Computed mutations in a helical minibinder against phosphoglycolate phosphatase

Target, phosphoglycolate phosphatase from Gammaproteobacteria (possibly one domain of the full sequence): MSLRGVIFDLDGTLVDSQLDFAAIRAATGCPDGLGLIEYAEGLVEDEAARVHRIIHEHEMAGARAASWIPGADDWLAALRRQGLPTGILTRNARVPTALTLSRLGIDVDVVLTREDCRPKPDPDGLLRIARQWNLPCEALVYVGDFRYDIEAARRAGMQAWFYDTGRHSHFGDDADRVFRDFLELMGE
Binder, the 63-residue starting design: VDIMSWSRYLRAAVAEYRRRKARDGGDSEDDLEEALERFVRIFDEDGPEALEREIAELRRRRR

Predicted structure:
């Protein structure tokens, strides 16, 4: 089956943003297992504002520190030379995402951030991109590094490709493809 | 569609912002962050046409 479009997670897949989620949870008081934004929504106004400021500060720091995952830039460039539609779906916010893309010169056809759709593992963002491209989901792949990415792709009916750094290898158990180095994908 | 528009318009605005800053002899990551926050606010509050006008203004204003 020929691949007709590629969607990427941003942090941990295309870029290493060095986000310290443990530090963010400690600073905000957010319990494990609860999304940071969902946590803020349950707080009174002054506390929610404090949590949003902390999240924003960390996400901006991550955007300033971000660097390409080795080989991801070469593969993205190769896909774009082939004329394949490319996209990003991230749980990160619009401004930090824009900063990362601008600083690193990341160029894709569509970008969905936290503000744009229901968050992964909900397939909402992936389905919106498929509709935008007018392509069947089974001809698309979502590339990510976390269990939410694999689950979202599977629920969308897309191929799920898992970037395995060795930290969470079992997240790739349900993936259609597992890779440890973007060089493995070159020439495909 | 609106999903496609924000990133495309923002990319165009940043490109024009950088061209202007290069003419003026400086470029700073802090200035880029401030510019991005402004561009996103324009898009979110006033829409893609407002951001297009900002892009056109940036192209003209430095002369």
């Amino acid at each position: 089956m020929s691949l007709r479009g590629v969607i990427f997670d941003l942090d941990g897949t295309l870029v290493d943003s060095q986000l310290d989620f443990a530090a963010i949870r400690a600073a905000t008081g957010c319990p494990d297992g609860l999304g940071l934004i969902e946590y803020a929504e349950g707080l009174v106004e002054d506390e929610a504002a404090r949590v949003h400021r902390i999240i924003h500060e960390h996400e901006m720091a991550g955007a300033r520190a971000a660097s390409w995952i080795p080989g991801a830039d070469d593969w993205l460039a190769a896909l774009r030379r082939q004329g394949l539609p490319t996209g990003i779906l991230t749980r990160n916010a619009r401004v930090p995402t824009a900063l990362t893309l601008s600083r690193l010169g990341i160029d894709v056809d569509v970008v969905l951030t936290r503000e744009d759709c229901r968050p992964k593992p909900d397939p909402d963002g992936l389905l919106r991109i498929a509709r935008q491209w007018n392509l069947p989901c089974e001809a698309l792949v979502y590339v990510g590094d976390f269990r939410y990415d694999i689950e979202a792709a599977r629920r969308a009916g897309m191929q799920a490709w898992f970037y395995d750094t060795g930290r969470h290898s079992h997240f790739g158990d349900d993936a259609d493809r597992v890779f440890r180095d973007f060089l493995e994908l070159m020439g495909e | 569609v609106d999903i496609m528009s924000w990133s495309r318009y923002l990319r165009a605005a940043v490109a024009e912002y950088r061209r202007r800053k290069a003419r003026d002899g400086g470029d700073s990551e802090d200035d880029l962050e401030e510019a991005l926050e402004r561009f996103v606010r324009i898009f979110d509050e006033d829409g893609p046409e407002a951001l297009e006008r900002e892009i056109a203004e940036l192209r003209r204003r430095r002369r």

The binder meets the target with two helices. The site combines helical residues (M60, R64, R94, V95, A98, L99, L101, S102, R103, R128, I129, Q132), a strand (V110, V111, L112) and loop residues (I106, D107, D109, T113, D116). It is thus a greasy surface edged with charge, basic in some places and acidic in others. In the starting model, helix 1 of the binder places I3, M4, W6 and S7 near the strand, R11 at target D107 and R18 at the backbone of S102. Helix 2 sets L32, L36, E37 and V40 along the target helix that carries R94 to L99, with E33 paired to R64 and D44 to R94. All structures here, and all verdicts on whether a mutation helps or harms binding, come from computation and not from experiment. Each candidate is compared with the current lead, which is at first the starting design.

The first candidate carries R11I, in the middle of helix 1. R11 forms a salt bridge with target D107 and hydrogen-bonds to the backbone of V108. With R11I, this binder is predicted to grip the target worse, and the current lead stays. I11 keeps only faint contact with V108 and V111. The likely reason is that isoleucine has no charge to offer D107.

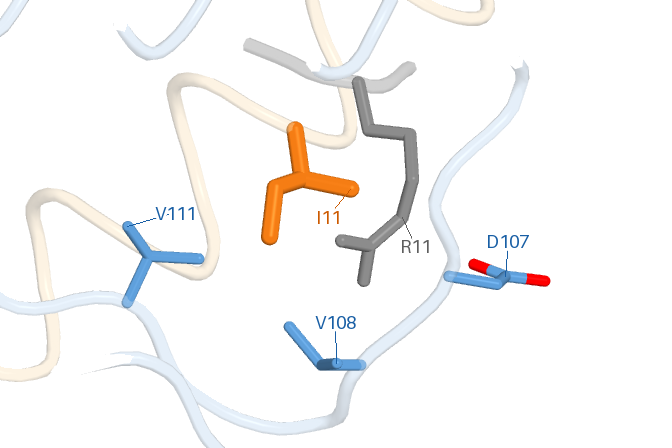
Close-up of R11I with target residues D107, V108 and V111; the old side chain is gray, the new one orange and the target blue. In every panel, a dashed line is a polar contact in that particular model; only those that persist from model to model count as bonds in the text.

The next candidate combines V1T, S7I and E33W. V1 has no steady contact, S7 packs against target V111, and E33 lies on M60, R64 and L99 with a salt bridge to R64. Once these three are made, the interaction with the target is predicted to be severely undermined, and the lead is kept. The whole binder shifts in the model. W33 now lies against A63, R64, L99 and R103, and I7 against A98 and L101, while W6 loses its hold on V111. The lost charge pair with R64 may contribute, but the mutations cannot be separated.

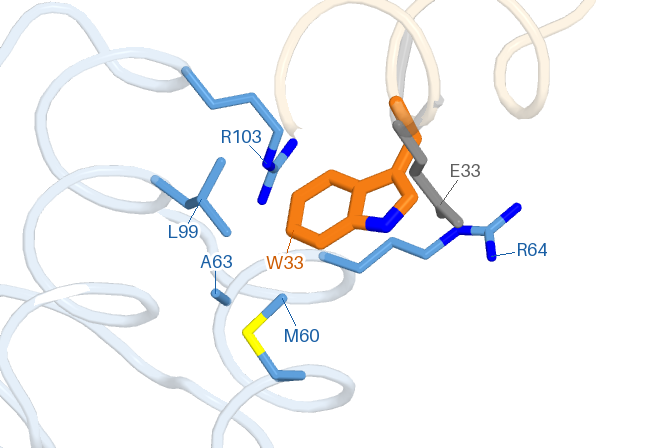
Close-up of E33W, with the old binder laid onto the new pose, near target residues M60, A63, R64, L99 and R103.

L10V trims a helix 1 residue that has only marginal contact with target A98. Predicted outcome of L10V: it stabilizes the complex with the target, and this candidate becomes the current lead. V10 itself has no steady contact. Nearby, W6 now packs against A98 but gives up its hydrogen bond to D116. The smaller side chain may make room for the tryptophan, though the contacts only partly explain the gain.

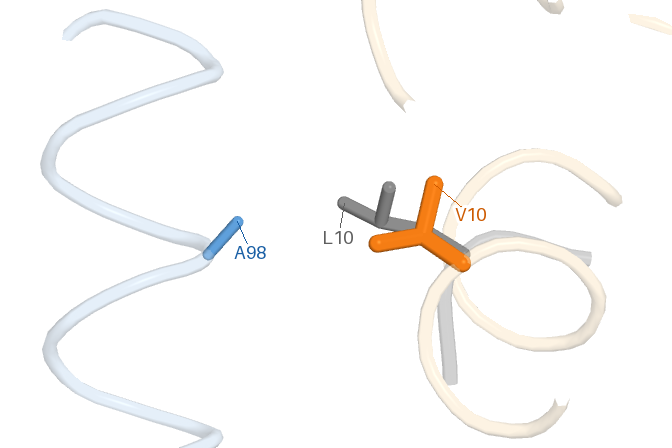
Close-up of L10V beside target residue A98.

W6Y changes the helix 1 tryptophan, which in the lead packs against target R94, A98, V111 and T113 and hydrogen-bonds to the backbone of V111. With W6Y, the binder is predicted to grip the target far worse, so the lead is unchanged. Y6 packs on R94 alone and hydrogen-bonds to its backbone. Tyrosine is aromatic too, but smaller, and probably cannot cover the same surface.

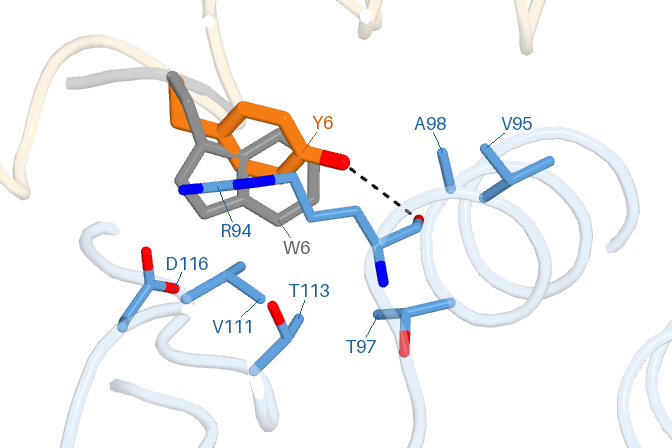
Close-up of W6Y with target residues R94, V95, T97, A98, V111, T113 and D116.

V40T lies on helix 2, where V40 packs against target R94 and V95. Once V40T is made, the interaction is predicted to be much weaker, and the lead stands. T40 still touches both residues, and new polar contacts even appear elsewhere, W6 with D116 and E29 with R103. Threonine is close to valine in size but more polar, which may suit this greasy contact poorly; the contacts alone do not account for so large a loss.

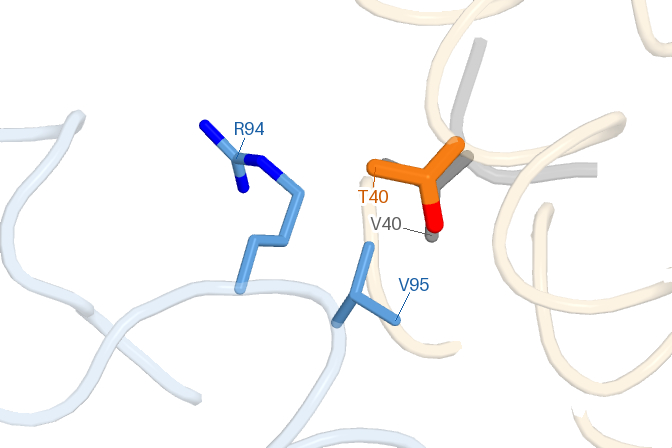
Close-up of V40T with target residues R94 and V95.

Another helix 2 candidate pairs L32T with L36F. L32 packs on target L99, and L36 on A98 and L99. Predicted outcome of the pair: it destabilizes the complex, and the lead is retained. T32 loses steady contact, whereas F36 keeps its two neighbors and adds S102. On helix 1, R8 takes over the salt bridge to D107 from R11, and R18 lets go of S102. The shorter, more polar T32 probably gives up greasy contact, but the share of each mutation is unknown.

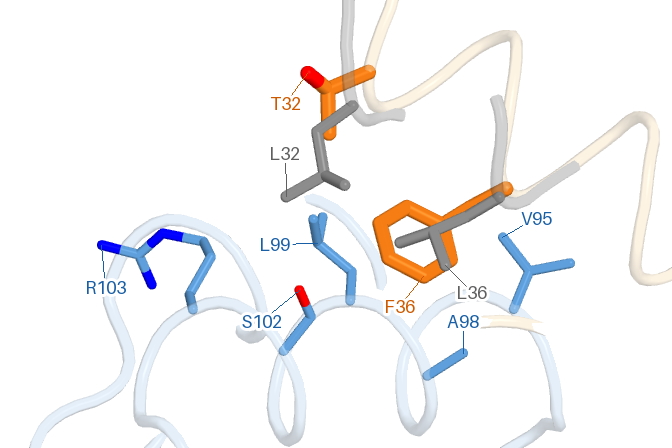
Close-up of L36F and L32T with target residues V95, A98, L99, S102 and R103.

R11Y and V14N come together on helix 1. R11 holds target D107 by packing and a salt bridge, while V14 only grazes S102. With R11Y and V14N, this binder is predicted to grip the target far worse, and the lead does not change. Y11 moves to L101, and N14 gains a hydrogen bond to S102. That bond evidently does not make up for the rest, and the missing positive charge opposite D107 is a plausible cause.

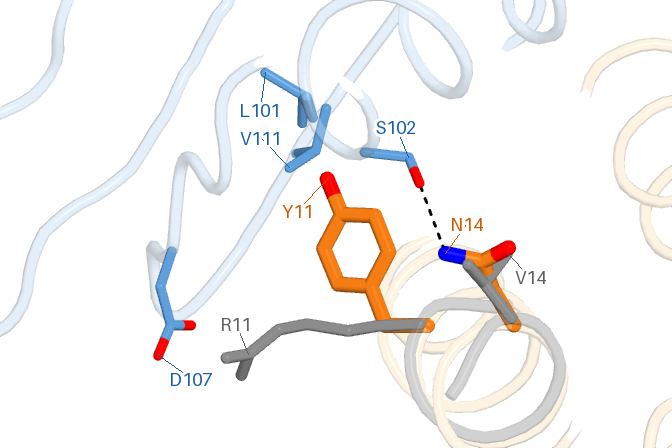
Close-up of R11Y and V14N with target residues L101, S102, D107 and V111.

D44N removes a negative charge near the end of helix 2, where D44 forms a salt bridge with target R94. Once D44N is made, the interaction is predicted to be preserved, about as in the current lead, which stays in place. N44 still hydrogen-bonds to R94, so a polar partner may be enough for this arginine.

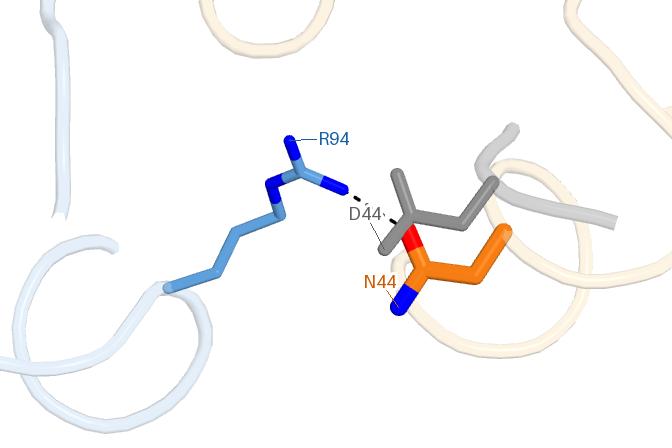
Close-up of D44N with target residue R94.

The following candidate joins Y17W on helix 1, at a residue without steady contact, to L36V on helix 2, where L36 packs on target A98 and L99. Predicted outcome of Y17W and L36V: they stabilize the complex, and both are carried forward in a new lead. W17 still has no steady contact, and V36 keeps both of its neighbors. L32 now also reaches S102 and R103. The smaller V36 may let helix 2 sit more snugly, but Y17W could equally be responsible.

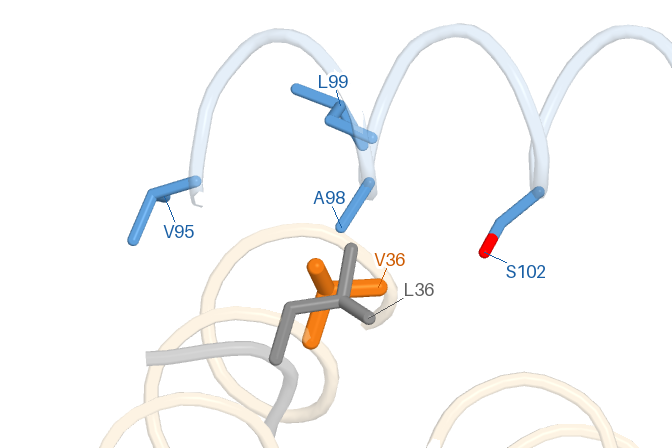
Close-up of L36V with target residues V95, A98, L99 and S102.

M4F, S7M and D27Y are made together. M4 packs against target V110, L112, I129 and Q132, S7 packs against V111, and D27, in the loop between the helices, has no steady contact. With these mutations, the binder is predicted to grip the target better, and all three enter the current lead. F4 covers V110, L112, R128 and Q132, and M7 reaches A98 and L101 as well as V111. E29 also gains a salt bridge with R103. Larger greasy side chains on a greasy patch are a likely reason, although no single mutation can be credited.

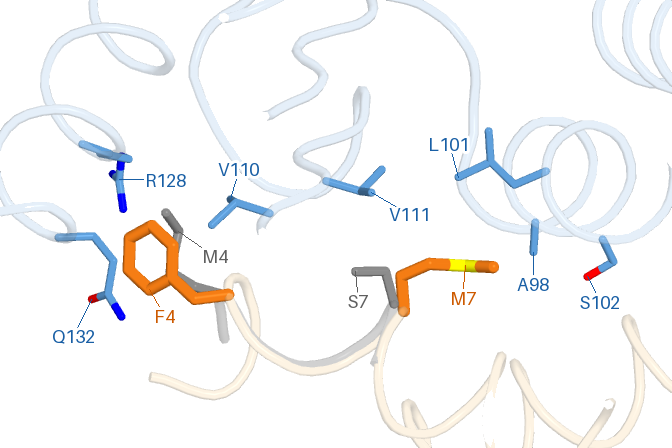
Close-up of M4F and S7M with target residues A98, L101, S102, V110, V111, R128 and Q132.

A15T sits on helix 1, at a position without steady target contact. Once A15T is made, the interaction is predicted to be about the same as before, and the lead remains. T15 makes no steady contact either, which fits the result.

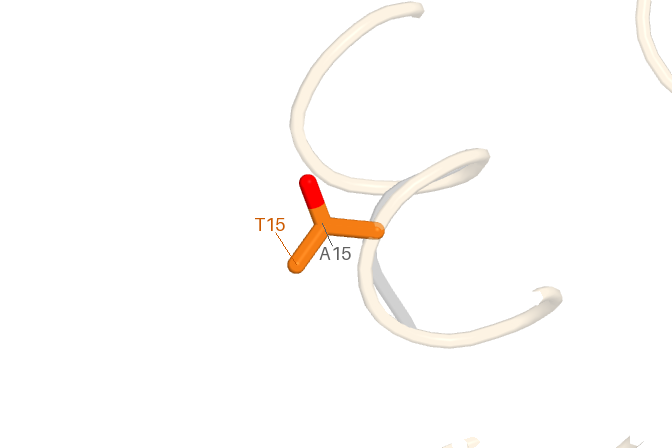
Close-up of A15T, with no target residue close enough to be drawn.

F4S and V36Y alter both helices. F4 packs on target V110, L112, R128 and Q132, and V36 on A98 and L99. Predicted outcome of F4S and V36Y: they destabilize the complex, and the lead is not replaced. S4 keeps V110 and hydrogen-bonds to the backbone of V111, while Y36 keeps its neighbors and adds a hydrogen bond to S102. R11 no longer packs on D107, and R18 loses S102. Small, polar S4 probably covers less greasy surface than phenylalanine, but Y36 may share the blame.

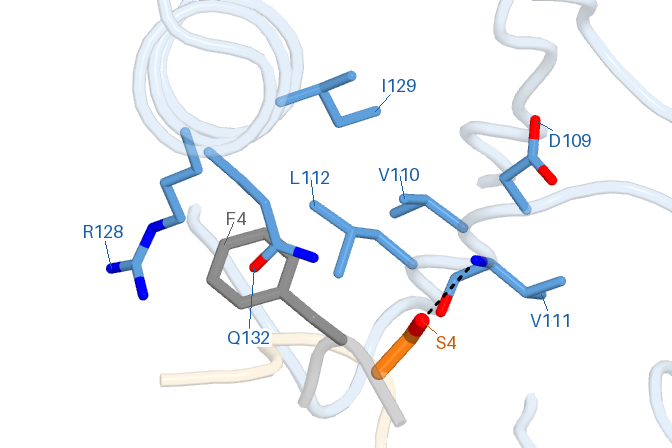
Close-up of F4S with target residues D109, V110, V111, L112, R128, I129 and Q132.

F43W enlarges an aromatic residue on helix 2 that has no steady contact. With F43W, this binder is predicted to grip the target about the same, and the lead is kept. W43 also lacks steady contact; the one listed change is that E37 no longer packs on target V95.

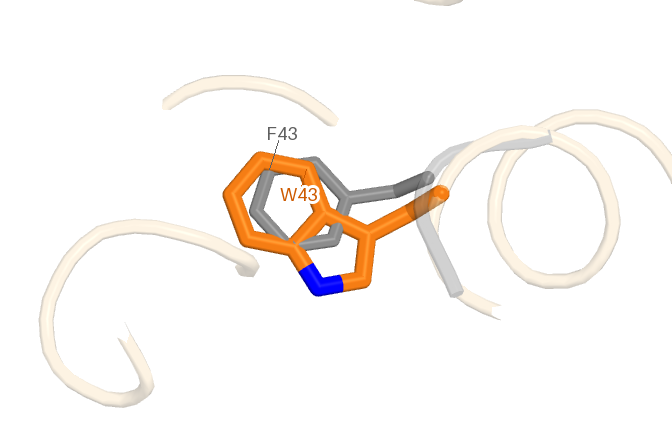
Close-up of F43W, with no target residue close enough to be drawn.

I3V, R11Y and D44E are combined next. I3 packs on target L112 and D116, R11 pairs with D107, and D44 pairs with R94. Once they are made, the interaction is predicted to be undermined, and the lead stays. V3 loses steady contact. Y11 packs on G105 and I106 and hydrogen-bonds to the backbone of L101 and I106, but the charge pair with D107 is gone. E44 keeps its salt bridge to R94 yet lies close to E115, another negative charge. Any of the three could contribute.

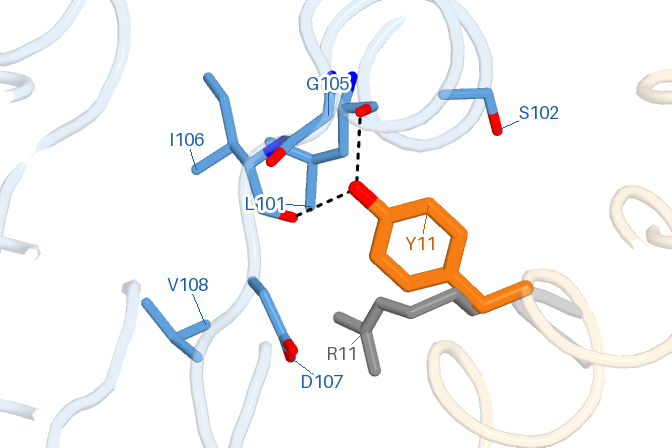
Close-up of R11Y with target residues L101, S102, G105, I106, D107 and V108.

V14I lengthens a helix 1 side chain that only grazes target S102. Predicted outcome of V14I: it leaves the complex essentially unchanged, and so too the lead. I14 grazes S102 just as valine does, so little is altered at the interface.

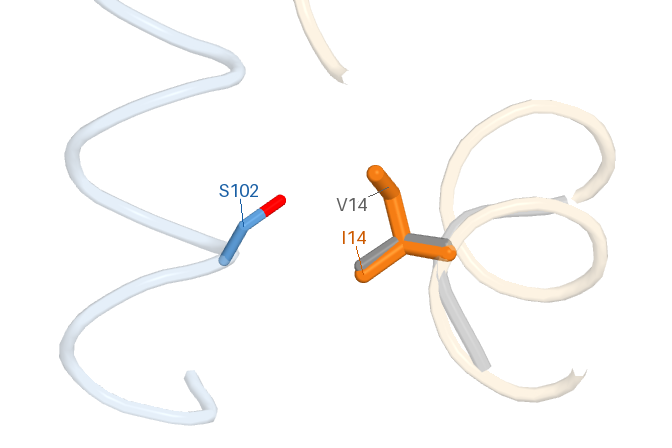
Close-up of V14I with target residue S102.

I3P, M7S and A15T come together on helix 1. I3 packs on target L112 and D116, M7 on A98, L101 and V111, and A15 on nothing steadily. With these mutations, the binder is predicted to grip the target about the same, and the lead is not replaced. P3 keeps D116 but loses L112, S7 keeps only V111, and W6 gains T97. The lost greasy contacts would suggest a weaker complex, so the contacts do not explain this result.

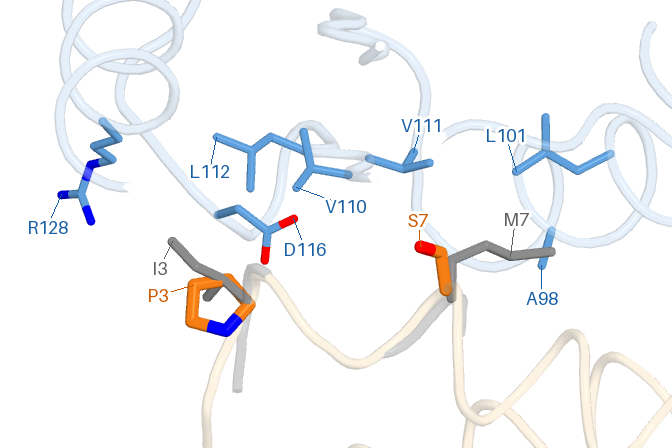
Close-up of I3P and M7S with target residues A98, L101, V110, V111, L112, D116 and R128.

The best design overall is therefore the lead that carries L10V, Y17W, L36V, M4F, S7M and D27Y. It is predicted to bind far better than the starting design, with a confidently modelled interface.
Best design: VDIFSWMRYVRAAVAEWRRRKARDGGYSEDDLEEAVERFVRIFDEDGPEALEREIAELRRRRR

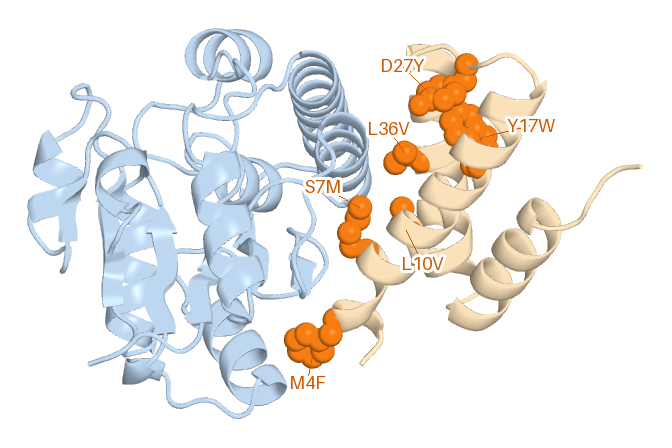
The whole final complex, with the target pale blue, the binder pale orange and the side chains that differ from the start as orange spheres.

Taken together, the predictions favor a binder that matches this site's mix of grease and charge. The clearest positions are those tested alone. Position 6 wants tryptophan, which spans R94, A98, V111 and T113; tyrosine falls far short. Position 40 wants valine against R94 and V95, not threonine. Position 11 wants arginine for D107: isoleucine alone is worse, and tyrosine appears only in weaker combinations. Position 10 favors valine over leucine, despite having little contact of its own.

Other lessons are less certain because mutations came together. Position 4 seems to want a large greasy residue, phenylalanine or methionine, over V110 and L112, and serine there is doubtful. Position 36 appears to suit compact valine against A98 and L99, since phenylalanine and tyrosine occur only in weaker candidates. Leucine at 32 and glutamate at 33, facing R64, look worth keeping. Methionine at 7 arrived with a gain, yet serine returned there without a predicted loss, so its value is unsettled, as is that of isoleucine at 3. At 44, aspartate or asparagine serves R94, while glutamate risks crowding E115. Positions 15 and 43, away from the target, and valine or isoleucine at 14 matter little. Above all, the predictions advise against giving up the charge at D107 or shrinking the aromatic at position 6.